An arginine on a helix of the flagellar hook-length control protein FliK, from Candidatus Accumulibacter, stood out in this site, held by two glutamates and a valine of the starting 67-residue minibinder. No affinities were measured: every structure and outcome here was a prediction.

Target: MSERREAASMSFSFHYSESEDRIALQAPTEDDETVLWLTRRMTAGLLLALATLLARSNPNALLAPEHAAEILGFEHQNALFVASGGQELRLQASRLPKKLPLRLVEHVELSALTNGRGRIALRAGDNRISLELPRENLHLLHDQLLGLAKHARWNLELGEPWPASAASGDGQPRVTH

Starting binder: QVRFFYSDAAAASGEIIYFAYLEDAPPSADVADDDLVVVVTETPTPDGFVIEVEEITYAEFLERLRR

Predicted complex (target, then binder):
Amino acid sequence: MSERREAASMSFSFHYSESEDRIALQAPTEDDETVLWLTRRMTAGLLLALATLLARSNPNALLAPEHAAEILGFEHQNALFVASGGQELRLQASRLPKKLPLRLVEHVELSALTNGRGRIALRAGDNRISLELPRENLHLLHDQLLGLAKHARWNLELGEPWPASAASGDGQPRVTH
Amino acid sequence: QVRFFYSDAAAASGEIIYFAYLEDAPPSADVADDDLVVVVTETPTPDGFVIEVEEITYAEFLERLRR
Repeated sequence: MSERREAASMSFSFHYSESEDRIALQAPTEDDETVLWLTRRMTAGLLLALATLLARSNPNALLAPEHAAEILGFEHQNALFVASGGQELRLQASRLPKKLPLRLVEHVELSALTNGRGRIALRAGDNRISLELPRENLHLLHDQLLGLAKHARWNLELGEPWPASAASGDGQPRVTH
Repeated sequence: QVRFFYSDAAAASGEIIYFAYLEDAPPSADVADDDLVVVVTETPTPDGFVIEVEEITYAEFLERLRR
């Protein structure tokens, strides 16, 4: 019903495994808790798909397409500020058990639902994870996945879907002389 | 290295292919039928749209384009 203060009751985690060079997704579901693995190429696709979903489902960006990148960039920064207390991604690969089945994600489905929520369904063979998330948490998911890809040194070079890539991260002044 | 085959193209089936790419291939390399391609698409639904990310063979990608 309502997304009350039950932040601890709904979480999912991503862990980069140096030994596998993959991102493990662990999310609680109503049926079971499953670990699925994202390869570098599927992570890139998921990042692109998340950005596409957010752009396609933002009413202001649709009404003013010439300003879409700025509108989405503002939304992204605001969402990270607001959503950081409700969802948490784990960046510590050493927390995973050593003997996990290698179930590689081969398909992801994203859809925009009413009231700005999104649905994510990931599949690896017979294993599925399906989650419904607020729009703010879709932004957080994108940010955290990108951070893990940077930690893994994957150099995905997908371009930033909102503001210019050098500006959005606050990470690094690149220009030196 | 990411090599893009499509960016923001509409297929005759009503499906929109946002991205179709091959990772770690030279730009001029021939693509084999069993090479893996990641495809990001949008498909309309009665209530909106669905975006899919799939890892498929190049042969399967070409068949998708013909539908």

That arginine was Arg41. The binder's fifth strand paired with the target strand running from Glu106 to Leu110, and its side chains reached onto the target helix bearing Arg41 to Arg56. Below, mutated residues belong to the binder, and their contact partners to the target. Each mutant was built on and compared with the current lead, initially the starting design.

The first mutant changed Phe19 to Asp and Val38 to Glu. Phe19 had rested on Leu48, and Val38 on Arg41 and Met42. Predicted affinity decreased. Glu38 formed a salt bridge with Arg41, but the pose shifted, binder Glu23 lost its own bridge to that arginine, and Asp19 made no steady contact. The new charge pair may simply have replaced an old one while hydrophobic packing was lost.

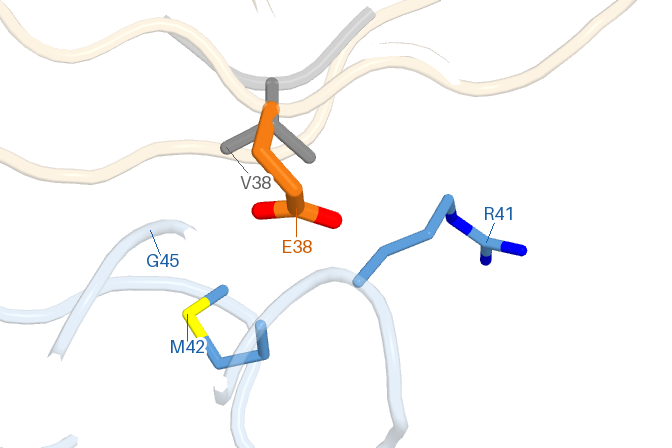
Val38 to Glu beside target Arg41, Met42 and Gly45, with the old side chain gray, the new one orange and target residues blue. Throughout, dashed lines are the polar contacts of just the one model drawn; only those that persist from model to model count as bonds in the text.

Phe49, which lay against Leu53, Arg56 and Ala112, became Tyr, while Glu54, against His107, became Ala. Computed binding held level. Tyr49 gave up Ala112 but hydrogen-bonded to the Ser57 backbone, perhaps an even trade. Ala54 only grazed the target.

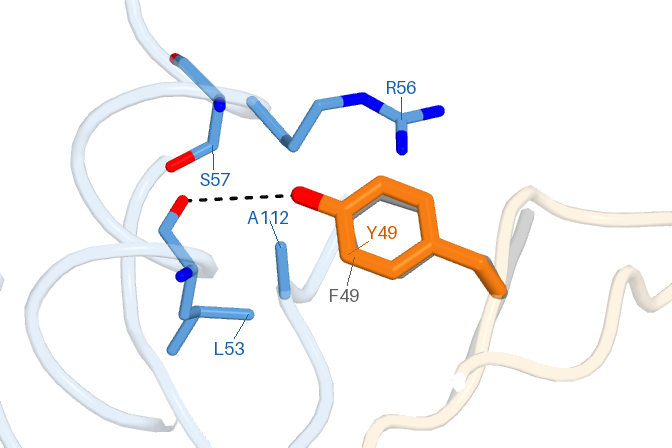
Phe49 to Tyr among target Leu53, Arg56, Ser57 and Ala112.

Next came Tyr18 to Asn and Ile51 to Asn. Tyr18 had touched Thr52; Ile51 had nestled among Ala49, Thr52 and Leu53, its backbone bonded to Leu110. The pair was predicted to weaken binding greatly, and the binder could not be placed reliably. A polar amide probably suited the hydrophobic setting of Ile51 poorly, though either mutation could have contributed.

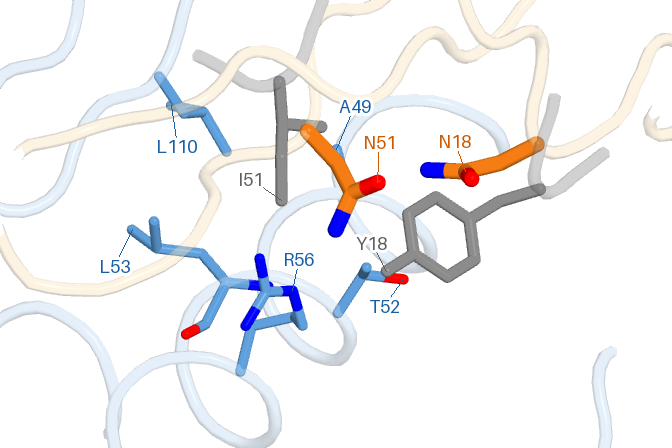
Ile51 to Asn and Tyr18 to Asn, laid onto the earlier pose, near target Ala49, Thr52, Leu53 and Leu110.

Another mutant combined Tyr18 to Val with Glu54 to Ala, altering the contacts with Thr52 and His107. Predicted affinity scarcely moved. Both smaller side chains only brushed the target, suggesting that neither original contact was essential.

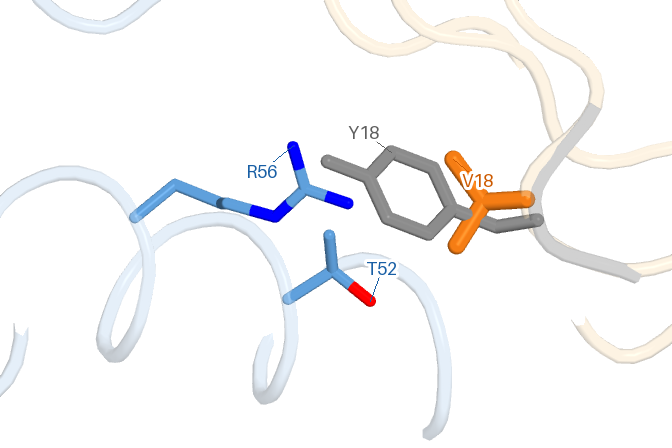
Tyr18 to Val near target Thr52 and Arg56.

Phe19, on Leu48, was changed to Ile, together with Glu52 to Ile. Glu52 had hydrogen-bonded to His107 while sitting near the like-charged Glu109. No real change in affinity was expected. Ile19 still reached Leu48, and Ile52 leaned on Glu109, so relief of repulsion may have offset the lost hydrogen bond.

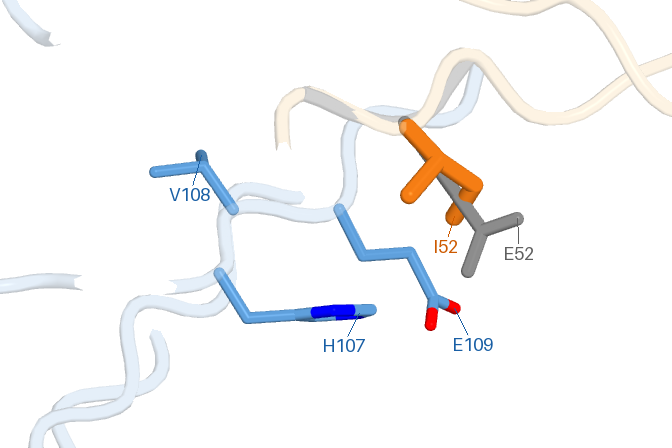
Glu52 to Ile over target His107, Val108 and Glu109.

Leu36 to Phe accompanied Glu52 to Tyr. Leu36 had skimmed Arg41, and Glu52 had lain by His107 and Glu109. Computed binding stayed about the same. Phe36 remained peripheral, while Tyr52 spread over both neighbors, possibly making up in packing for the missing hydrogen bond.

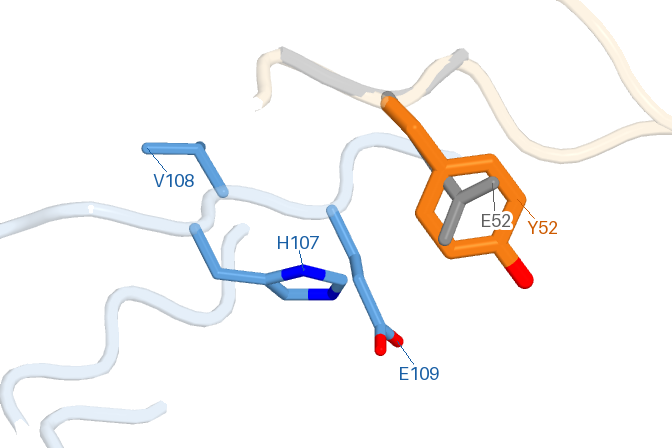
Glu52 to Tyr over target His107, Val108 and Glu109.

Glu23 to Asp and Glu55 to Leu altered both salt bridges to Arg41; Glu23 had also paired with Arg40. Predicted affinity was essentially unchanged. Asp23 bridged only to Arg40, but both new residues packed against Arg41, and the backbone of binder Leu36 hydrogen-bonded to it. These contacts plausibly compensated for the lost charge pairs.

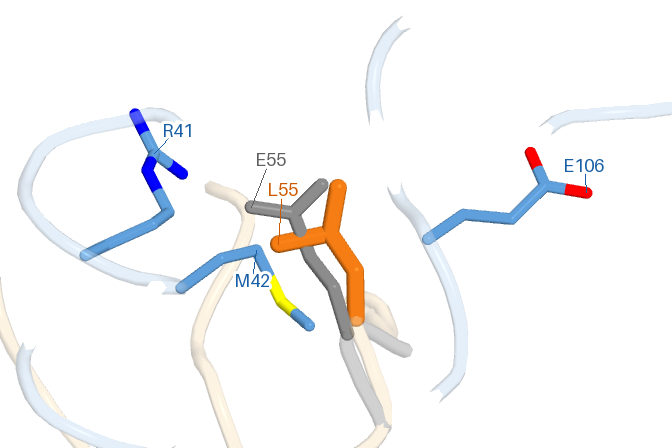
Glu55 to Leu beside target Arg41, Met42 and Glu106.

Val40, which covered Gly45 and Ala49, became Ile, and Glu54, on His107, became Leu. The mutant was predicted to bind much like the current lead. Ile40 exchanged Ala49 for Leu48 and Leu54 kept His107, apparently rearranging the packing without adding to it.

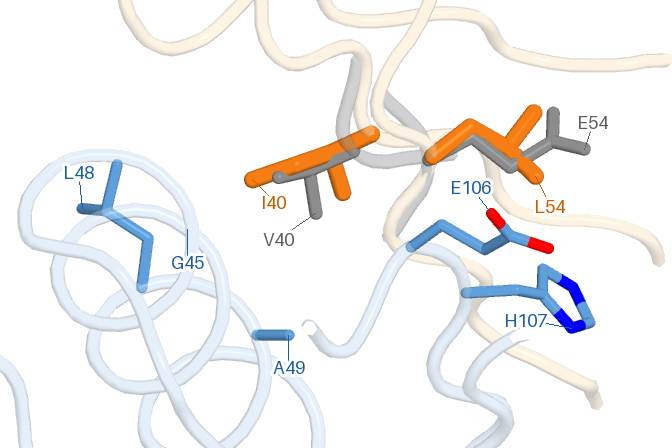
Val40 to Ile and Glu54 to Leu with target Gly45, Leu48, Ala49, Glu106 and His107.

Phe5 to Leu and Ile16 to Leu involved residues with no steady target contact. Computed binding went up, and this mutant became the current lead. Neither leucine engaged the target, although binder Glu23 gained a hydrogen bond to the Arg41 backbone. An adjustment within the binder's fold was possible, but the contacts gave no direct explanation.

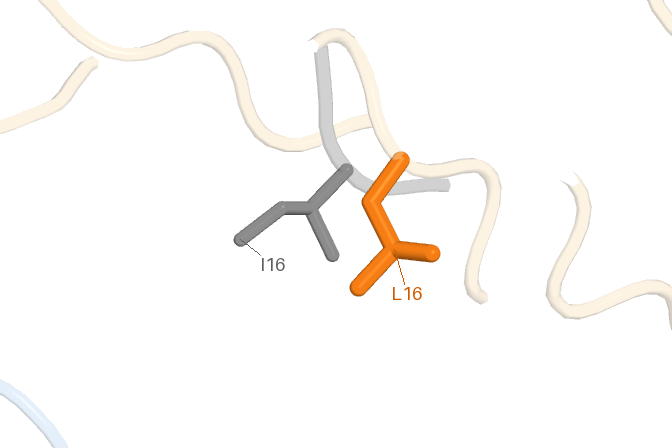
Ile16 to Leu, with no target residue close enough to draw.

Phe4, without a steady partner, was changed to Ala, and Ile51, among Ala49, Thr52 and Leu53, to Lys. These mutations were expected to reduce affinity. Ala4 made no lasting contact. Lys51 kept those neighbors and the backbone pairing, and added a hydrogen bond to Thr52. Placing a charge in this largely nonpolar patch probably cost more than the bond returned, though losing the Phe4 ring may also have mattered.

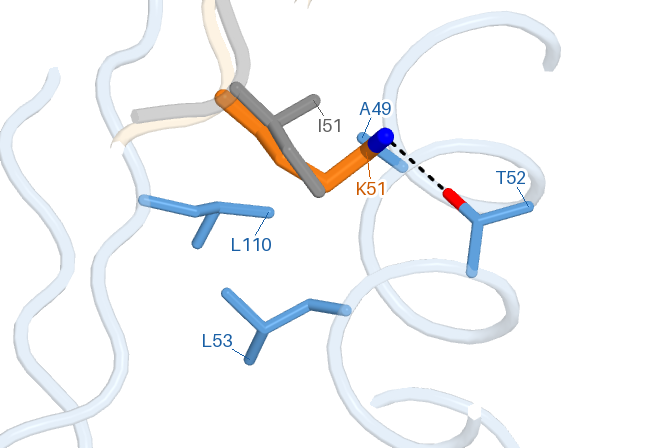
Ile51 to Lys among target Ala49, Thr52, Leu53 and Leu110.

The same Phe4 became Ile in a mutant that also changed Tyr18, on Thr52, to Lys. Predicted binding remained comparable. Ile4 stayed out of contact, binder Val2 reached Leu158, and Lys18 still lay on Thr52, a contact that seemed not to require a ring.

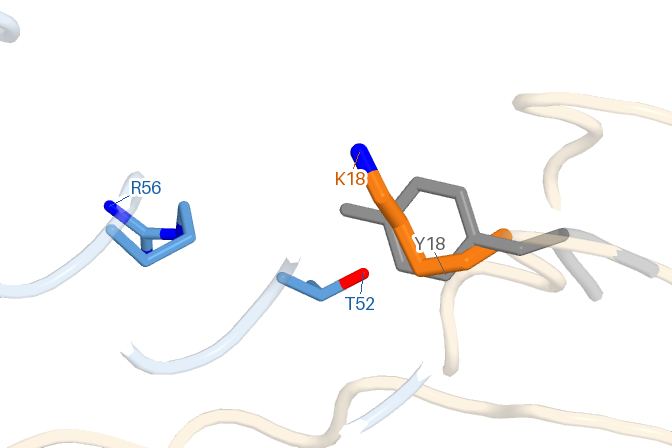
Tyr18 to Lys near target Thr52 and Arg56.

Ala32 to Asp, in a loop with no steady contact, was paired with Leu36 to Asn. In the current lead, Leu36 packed against Arg41. Computed binding went down. Asp32 found no partner, and Asn36 had a backbone hydrogen bond to Arg41 in place of the packing, perhaps a poor substitute for nonpolar cover.

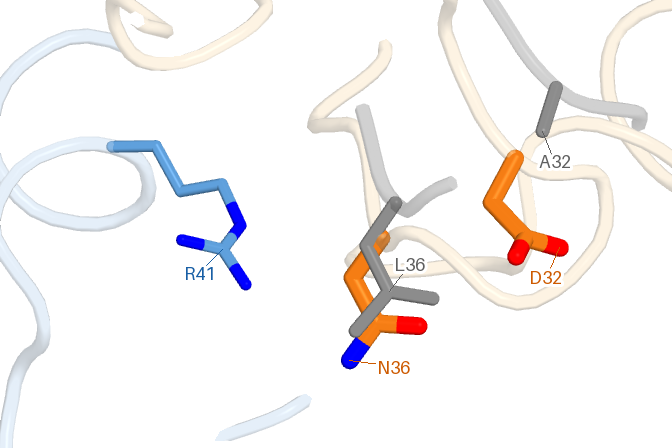
Leu36 to Asn and Ala32 to Asp, shown with target Arg41.

Val37 to Lys came with Glu55 to Thr. Val37 had grazed Arg41, while Glu55 had formed a salt bridge with it and a backbone bond to Glu106. The combination was predicted to weaken binding. Thr55 kept only the backbone bond, Lys37 remained marginal, and binder Glu23 lost its hold on Arg41, despite a new backbone bond there from binder Leu36. Unlike the earlier Leu55, threonine supplied no packing in place of the bridge, and the nearby lysine may have added repulsion.

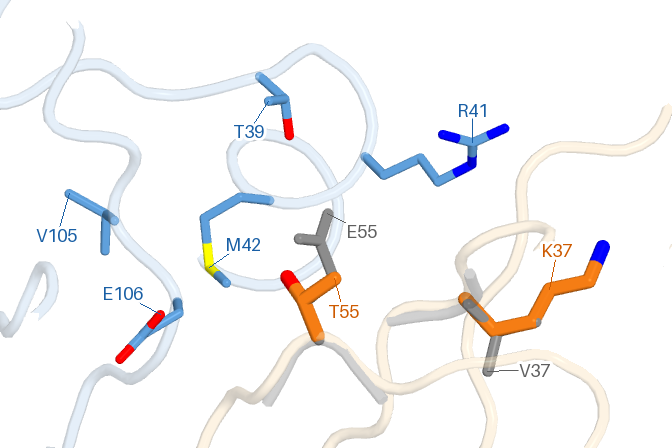
Glu55 to Thr and Val37 to Lys near target Thr39, Arg41, Met42, Val105 and Glu106.

Glu15, which had no steady contact, became Lys, and Val38, on Arg41 and Met42, became Gly. Predicted affinity increased, making this the current lead. Lys15 did not engage the target and Gly38 hardly did, but binder Glu55 now packed on Met42 and binder Val2 on Leu158. Removing the valine may have let neighbors settle closer, although neither mutation was tested alone.

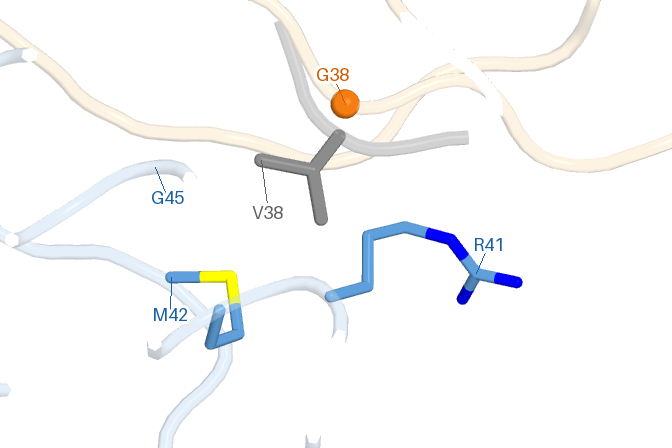
Val38 to Gly beside target Arg41, Met42 and Gly45.

Phe19 to Pro and Glu42 to Arg replaced the residues that packed on Leu48 and paired with Arg56. They were expected to reduce affinity. Pro19 scarcely reached Leu48, Arg42 faced Arg56 with a like charge, and several other contacts rearranged. Both the repulsion and a proline within a strand were plausible causes.

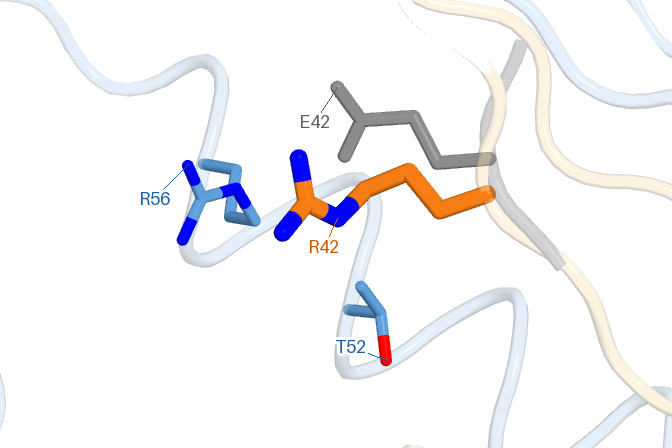
Glu42 to Arg near target Thr52 and Arg56.

Glu42, the partner of Arg56, was changed to Ile, along with Glu52 to Tyr beside His107 and Glu109. Predicted affinity fell. Ile42 packed on Thr52 and Arg56, and Tyr52 on His107 and Glu109. Since Tyr52 had been tolerated in an earlier mutant, the lost salt bridge was the likelier cause.

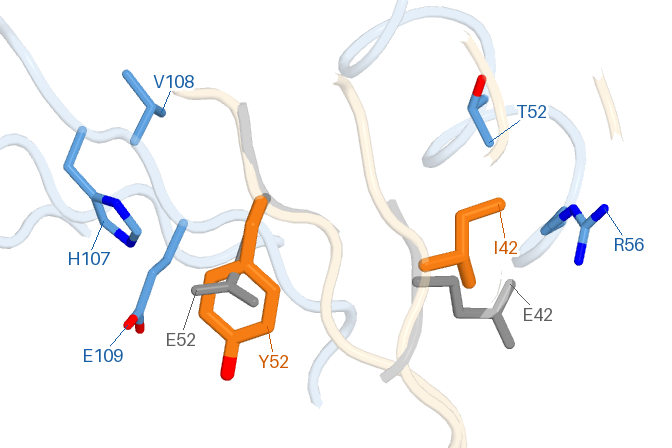
Glu52 to Tyr and Glu42 to Ile with target Thr52, Arg56, His107, Val108 and Glu109.

Ala10 to Phe and Ala12 to Pro altered second-strand positions with no steady target contact. Computed binding declined. Neither new residue engaged the target, and binder Glu54 gained packing on His107, so the contacts did not explain the loss. Proline, which lacks a backbone NH, may have disturbed the binder's sheet.

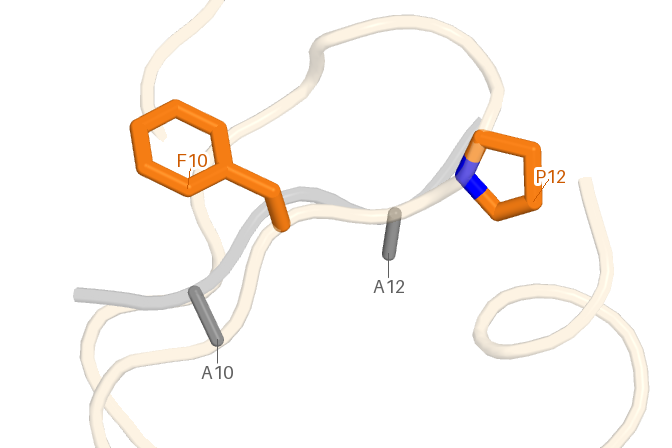
Ala10 to Phe and Ala12 to Pro, with no target residue close enough to draw.

The best design carried Phe5 to Leu, Glu15 to Lys, Ile16 to Leu and Val38 to Gly. It had higher predicted affinity than the start and a confidently modelled interface.

Final binder: QVRFLYSDAAAASGKLIYFAYLEDAPPSADVADDDLVGVVTETPTPDGFVIEVEEITYAEFLERLRR

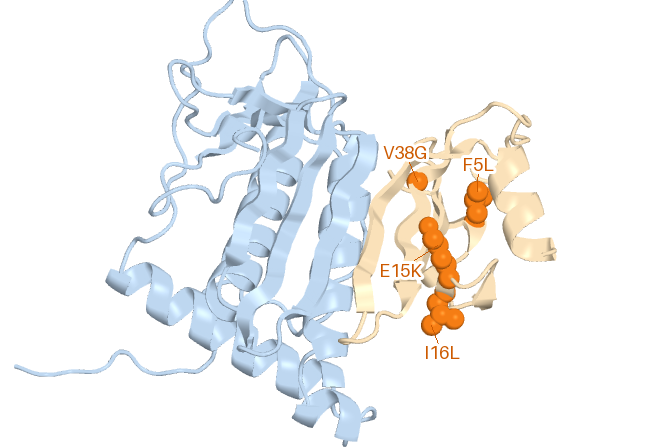
The final complex, with the target pale blue, the binder pale orange and side chains differing from the start as orange spheres.

Overall, the predictions favored a binder strand pairing through Ile51 and Val53 with target Leu110 and Val108, with hydrophobic side chains at binder positions 19, 40, 51 and 53 covering the target helix and an aromatic at 49. They favored an acid at binder position 42 for target Arg56, and salt bridges or nonpolar cover around target Arg41 from binder positions 23, 36 and 55. Glycine at 38 suited the best design, while positions 18, 52 and 54 accepted varied side chains. Although all came from paired mutations, the features to avoid appeared to be polar or charged residues at 51, loss of the acid at 42, aspartate at 19, short polar residues at 36 or 55, and prolines in the binder's strands.